A binder for this site has to pair with several kinds of chemistry at once: aromatic side chains, a glycine-rich loop with accessible backbone, and a scatter of acidic and basic groups. Each polar group it buries gives up water and needs a partner in return. The target is an aminotransferase class I/II-fold pyridoxal phosphate-dependent enzyme from Clostridioides difficile, possibly just one domain of it, and the binder is a nanobody (VHH). All structures and outcomes here are computed by a structural model and have not been checked by experiment.

Target sequence: MSQVQVIEFLKKYNLNEHIEKIRAEYKKRCLLMLDAMKKHFPEEAKYTEPDGGMFIWVELPESINVDDLLDKAIDAGVAYVSGESFFANNGPKNTMRLNYTTMSEEQIVKGVEILAEVIKKELNYACE

Starting nanobody: EVQLVESGGGLVQAGGSLRLSCVASGITIKNNYMAWYRQPPGNERDWVATIGVYRKYYADSVKGRFTVSRDNAKNTLYLQMNSLEPEDTATYYCWDDNREIWGQGTLVTVSS

Folding the sequences together gives this model.
């Protein structure tokens, strides 16, 4: 194996190791968010349960408009992306997409707790 | 590695039906938001259908004719296409939102 071949092998090895660390970290954050959602989200809030990746989707009852809810969530200290933006037109207004890859573990847990309370408060208004 | 592989495309006469499959490997698609897109010849890629946790969503042009579904045991996403029209001719792509990855596409040609 030439010296050039050894150098290229080591560069490829370092890149692969870095990628695996990122995947492991994202998986850990995903599981942490799912655990917090299981503990705090009301039953009416449905969500995806991925085994890694970057996003978790939340589906609320159709009576809730997450664009209207966003100001309340921001005032409480959390933000999300409305799911409607991922549809060509006439997308559902009751979905949101959460990204845990930019959050610390503490932010994930606290953010889910805050979001759960915002959703519960909105559900009480929708039921009344 | 993570891959989405579409199959089931082909030539079909107008009024006919096809079922497309998208087999995922390297990930589990259970409850992931997944979608079908299509790219007609010489045109941009258009959204067709999305399957979420408990709901399915369809472009207006395919409502009532197409059905998206998944089989968790086979880790496979499906698109059942009925009452096909020449305007449905396109390359159909599978999309996984969670990782933002595309499949390679499968060609559907609907002849009049």
């Amino acid at each position: 194996m030439s010296q050039v071949q050894v150098i290229e092998f080591l560069k490829k090895y370092n890149l692969n190791e870095h990628i695996e660390k990122i995947r492991a970290e994202y998986k850990k954050r995903c599981l942490l968010m799912l655990d917090a959602m299981k503990k705090h989200f009301p039953e009416e809030a449905k969500y995806t349960e991925p085994d890694g990746g970057m996003f978790i989707w939340v589906e609320l009852p159709e009576s809730i408009n997450v664009d209207d809810l966003l100001d309340k969530a921001i005032d409480a200290g959390v933000a999300y992306v409305s799911g409607e933006s991922f549809f060509a037109n006439n997308g559902p207004k009751n979905t949101m997409r959460l990204n845990y890859t930019t959050m610390s573990e503490e932010q994930i847990v606290k953010g889910v707790e805050i979001l759960a309370e915002v959703i519960k408060k909105e559900l009480n208004y929708a039921c009344e | 590695e993570v891959q989405l592989v579409e199959s089931g495309g082909g030539l079909v006469q107008a009024g006919g039906s096809l079922r497309l499959s998208c087999v995922a490997s390297g990930i589990t698609i259970k409850n992931n938001y997944m979608a079908w897109y299509r790219q007609p010849p010489g045109n941009e890629r258009d959204w067709v259908a999305t399957i979420g946790v408990y709901r399915k969503y369809y472009a207006d042009s395919v409502k009532g004719r197409f059905t998206v579904s998944r089989d968790n045991a086979k880790n496979t996403l499906y698109l059942q296409m009925n009452s096909l029209e020449p305007e449905d001719t396109a390359t159909y792509y599978c999309w996984d939102d969670n990782r933002e990855i595309w499949g390679q596409g499968t060609l559907v040609t609907v002849s009049s």

Residues are numbered sequentially along each chain, without an antibody numbering scheme, and substitutions are always in the binder. At the start, CDR3 lies along the target's P50 to W57 stretch and CDR1 reaches target D51, W57 and E59. CDR2 runs from target K46 to E62 and, together with framework W47, covers target F87.

Round 1 makes E100D in CDR3, and the predicted effect is negative. Binder E100 lies against target M54 and F55, whereas the aspartate variant cannot be placed reliably on the target. The charge is unchanged, so the lost methylene probably matters, for reach or for nonpolar contact.

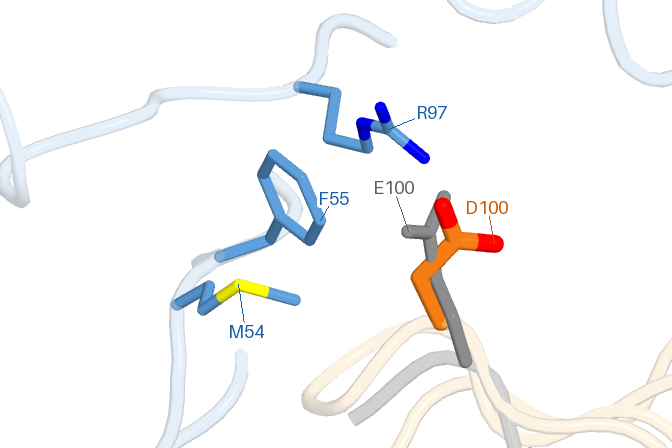
E100D near target M54, F55 and R97, with the old side chain in gray, the new one in orange and target residues in blue. Here and below, any dashes link polar atoms that lie close in one sampled model; the text counts only contacts that most of the models share.

Round 2 tries E100G, which is predicted to bind far worse. Again the model finds no dependable arrangement of the complex. Glycine offers target M54 and F55 no side chain and loosens the loop, so both substitutions at this position suggest a need for glutamate's length.

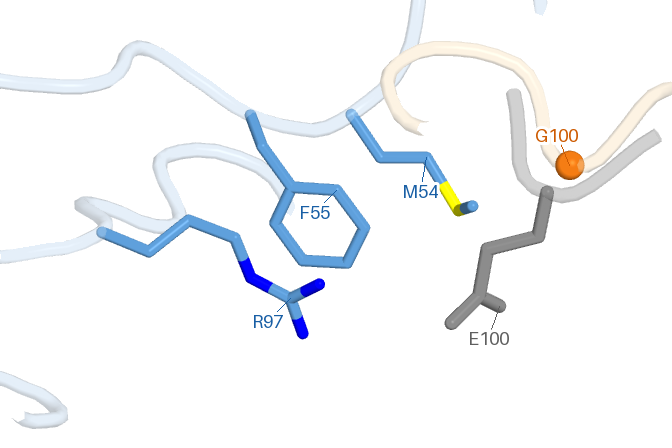
E100G with target M54, F55 and R97.

Round 3 combines D97N and N98I in CDR3, and the pair is predicted to be severely damaging. Binder D97 has a salt bridge to target R97 and a hydrogen bond to target W57, while binder N98 bonds to the backbone of target G52, M54 and F55. The variant has no trustworthy binding mode. Asparagine lacks the charge and isoleucine lacks the amide, but their effects cannot be separated.

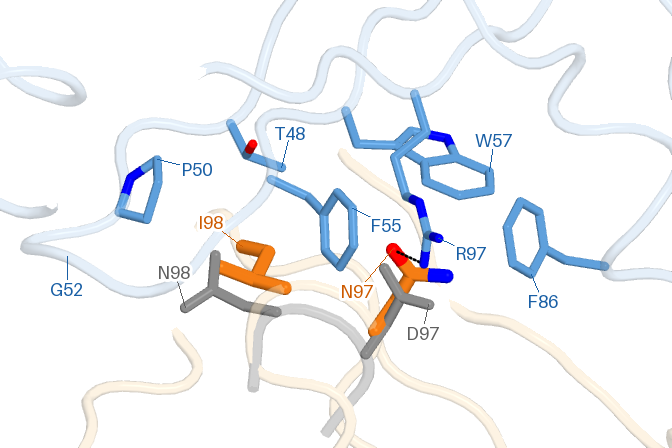
D97N and N98I with target P50, G52, F55, W57 and R97.

Round 4 introduces Y54D and R55L in CDR2, and the design outperforms the start in silico. Like the tyrosine, binder D54 touches target K46, but it adds a salt bridge there and a backbone hydrogen bond to target E59. Binder L55 trades the arginine's salt bridge with target E62 for nonpolar contact with target F87 and P92. Either change could supply the gain, and both enter the running best.

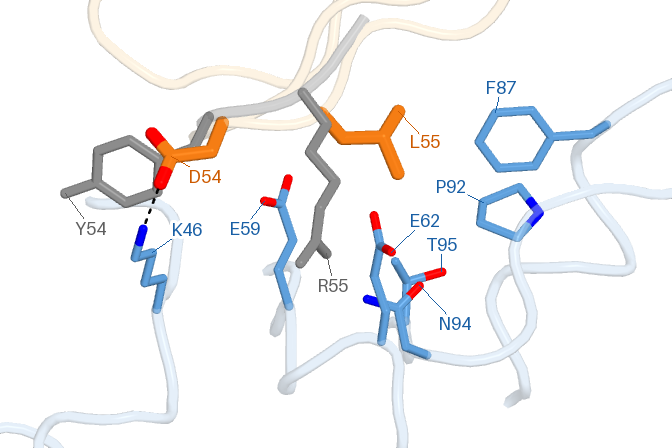
Y54D and R55L with target K46, E59, E62, F87 and P92.

In round 5, L55F is predicted to diminish binding. The ring keeps the leucine's contacts with target F87 and P92 and also reaches target E59 and T95. Those additions do not explain the decline, though a rigid ring may fit the space less comfortably. Leucine stays.

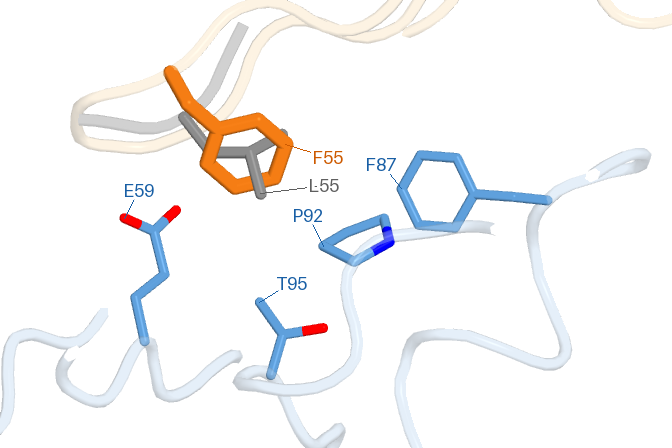
L55F with target E59, F87, P92 and T95.

Round 6 pairs Y33H in CDR1 with D54R, and the predicted effect is strongly negative. Binder Y33 touches target T48, W57 and E59 and hydrogen bonds to E59, but histidine retains only W57. Binder R54 replaces the salt bridge to target K46 with one to target E59, and binder L55 loses target P92. The smaller ring is a plausible cause, although the pair leaves that open.

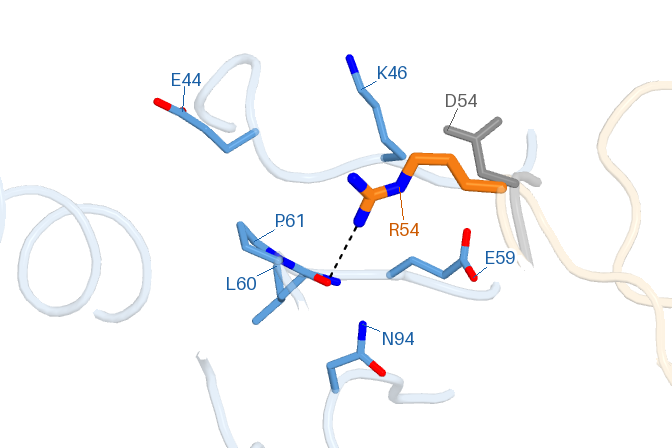
D54R with target K46, E59 and L60.

Round 7 tests Y33V alone, and it underperforms in silico. Like histidine, valine holds on to target W57 but loses T48 and E59. The salt bridge from binder D54 to target K46 also disappears, and new contacts elsewhere do not compensate. The site appears to suit tyrosine's long ring and terminal hydroxyl.

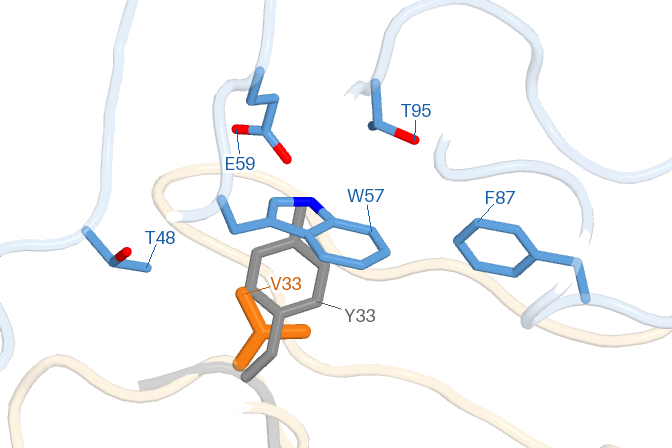
Y33V with target T48, W57 and E59.

Round 8 makes I27T in CDR1, which is predicted to be advantageous. The isoleucine only grazes target D51, whereas threonine hydrogen bonds to it. Giving a carboxylate a hydroxyl neighbor in place of a hydrocarbon likely accounts for the gain. T27 joins the running best.

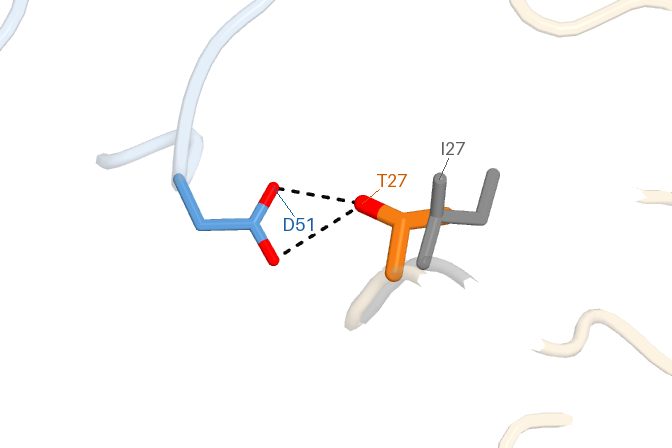
I27T with target D51.

Round 9 brings T50W in CDR2 together with R99Q in CDR3, and the pair is predicted to be tolerated, with no clear change. Tryptophan contacts target F87 as threonine does, while framework W47 loses that contact. Glutamine gives up the arginine's salt bridge to target D51 and only brushes the loop from P50 to G53. A gain and a loss may cancel, or both may be neutral. Neither substitution is kept.

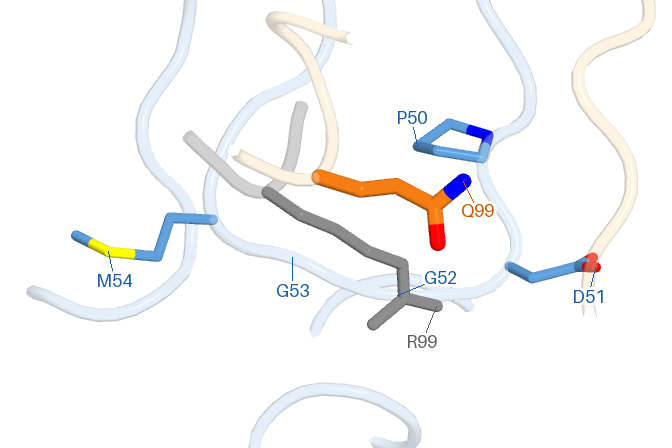
R99Q with target P50, D51, G52 and G53.

Round 10 combines D54R and L55F, and the design is predicted to bind much worse. Arginine again exchanges the salt bridge with target K46 for one with target E59. Phenylalanine leaves target F87 and P92 to lie against E59 and E62. L55F is already unfavorable alone, so the arginine's share of the loss is uncertain.

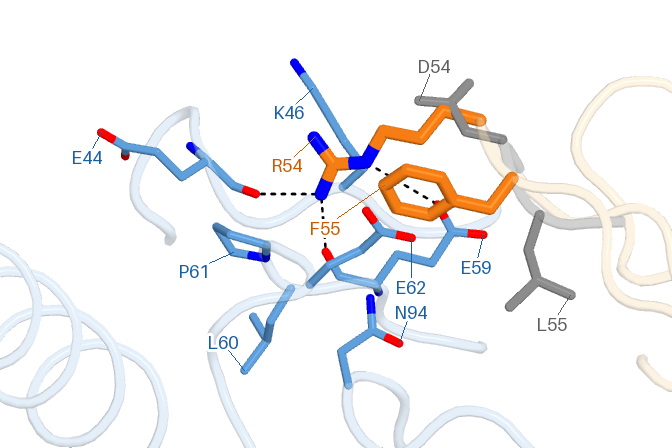
D54R and L55F with target E44, K46, E59 and E62.

In round 11, D54G and D97G together are predicted to boost binding. Binder G54 loses the salt bridge to target K46 but keeps the backbone bond to target E59, without an acid close to that glutamate. Binder G97 loses the salt bridge to target R97 and bonds to target W57 through its backbone. Binder Y33 shifts from target T48 and E59 to T95, and binder Y37 gains a bond to the backbone of target F86. Relieved repulsion or a closer fit could explain the result, and neither glycine can be credited alone. Both are carried forward.

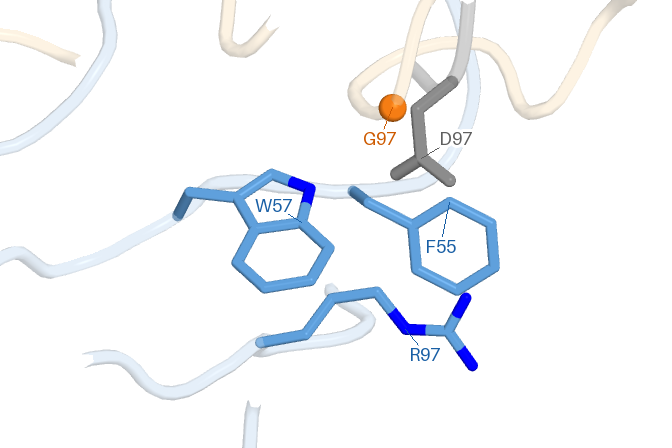
D97G with target F55, W57 and R97.

Round 12 makes G54R, and the predicted effect is positive. Arginine keeps the backbone bond to target E59 and restores contact with target K46, despite their like charges. Its long aliphatic stem may be what helps, though the contacts do not fully explain the gain. The losses in rounds 6 and 10 may therefore reflect the accompanying substitutions or the different background. R54 enters the running best.

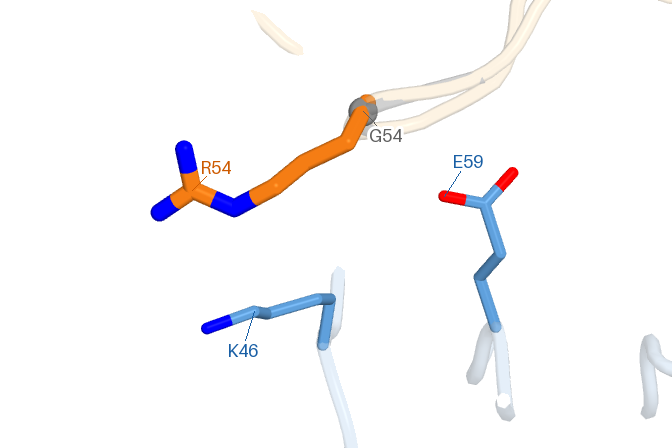
G54R with target K46 and E59.

Round 13 tries T50S, which is predicted to be damaging. Threonine rests against target F87, while serine makes no lasting contact with the target. Binder Y33 and Y37 also lose their hydrogen bonds to target T95 and F86. Since tryptophan reaches F87 too, the position seems to need some nonpolar bulk, even just a methyl group.

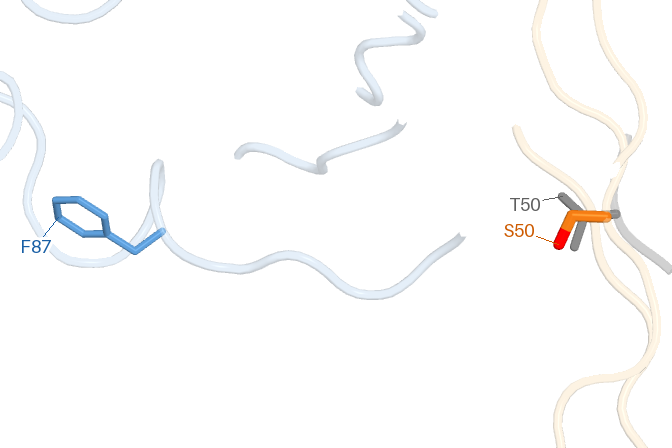
T50S with target F87.

Round 14 restores the starting residue with L55R, and the design underperforms the running best in silico. By now binder L55 lies against target E59 and E62, with a backbone bond to E59. Arginine replaces these contacts with a salt bridge to E62, and binder Y57 loses its bond to target N94. An exposed ion pair, competing with water, may be worth less than the leucine's fit.

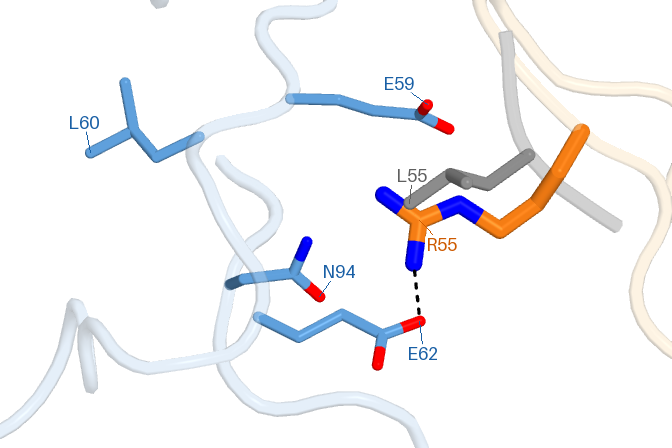
L55R with target E59, E62 and N94.

Round 15 makes N98G, which is predicted to diminish binding. Glycine preserves the backbone pairing with target M54 and F55. It loses the asparagine's contact with target P50 and its further hydrogen bonds to target T48 and F55. The amide thus appears to help anchor CDR3, consistent with the loss in round 3.

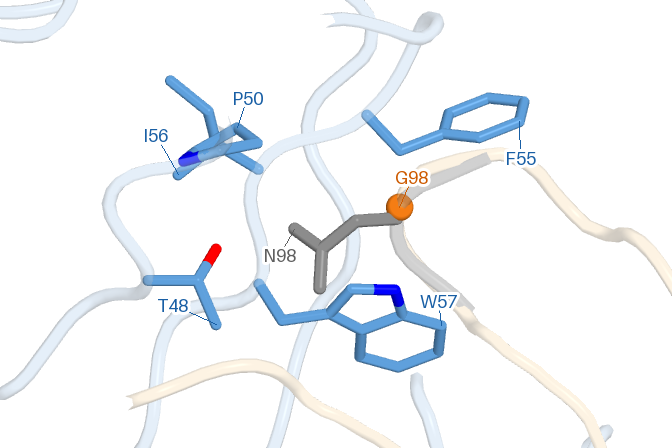
N98G with target T48, P50 and F55.

In round 16, L55I is predicted to bind far worse. Isoleucine keeps both the contact and the backbone bond with target E59 but no longer reaches target E62, and binder Y57 loses its bond to target N94. These modest changes hardly explain so large a drop. Branching next to the backbone may disturb the CDR2 turn.

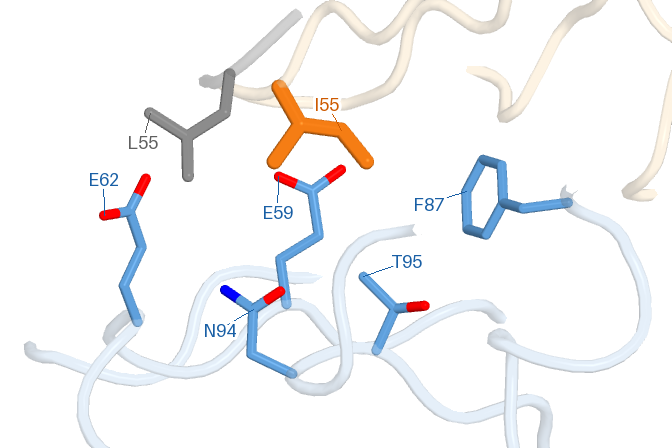
L55I with target E59, E62 and N94.

The best design overall is the one from round 12, which carries I27T, Y54R, R55L and D97G relative to the start. It is predicted to bind far better than the starting nanobody, and its interface is modelled with confidence.

Final nanobody: EVQLVESGGGLVQAGGSLRLSCVASGTTIKNNYMAWYRQPPGNERDWVATIGVRLKYYADSVKGRFTVSRDNAKNTLYLQMNSLEPEDTATYYCWDGNREIWGQGTLVTVSS

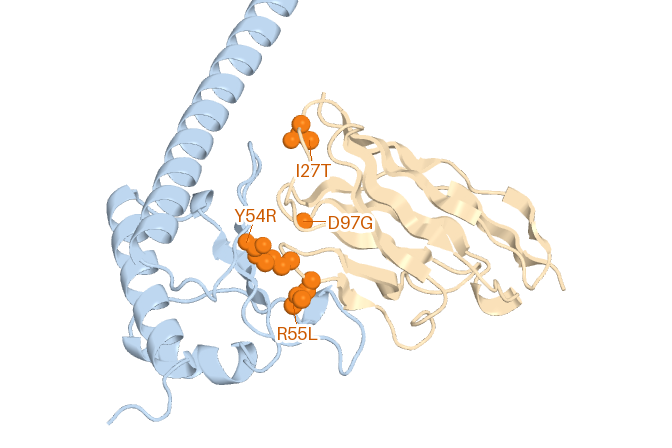
The whole final complex, with the target in pale blue, the binder in pale orange and the side chains that differ from the start as orange spheres.

For this target, the predictions favor a CDR3 that pairs with the backbone of target M54 and F55. That calls for an amide at binder position 98 and a full-length glutamate at 100, which in the final model touches target F55 and forms a salt bridge with target R97. Glycine suits binder position 97, though it is tested only in combination. Target D51 is served by a hydroxyl at binder position 27 and by binder R99, whose importance remains uncertain.

Around the target's aromatic residues, the predictions favor tyrosine at binder position 33 against W57, and some nonpolar bulk at 50, alongside binder W47 and Y57, against F87. In CDR2 they prefer leucine at 55 and, in the final background, arginine over glycine at 54, both bonding through their backbone to target E59. They disfavor shortening binder residues 33, 50, 98 or 100, and replacing binder L55 with an aromatic, charged or beta-branched residue. An added salt bridge or a larger contact surface does not by itself make for better predicted binding here.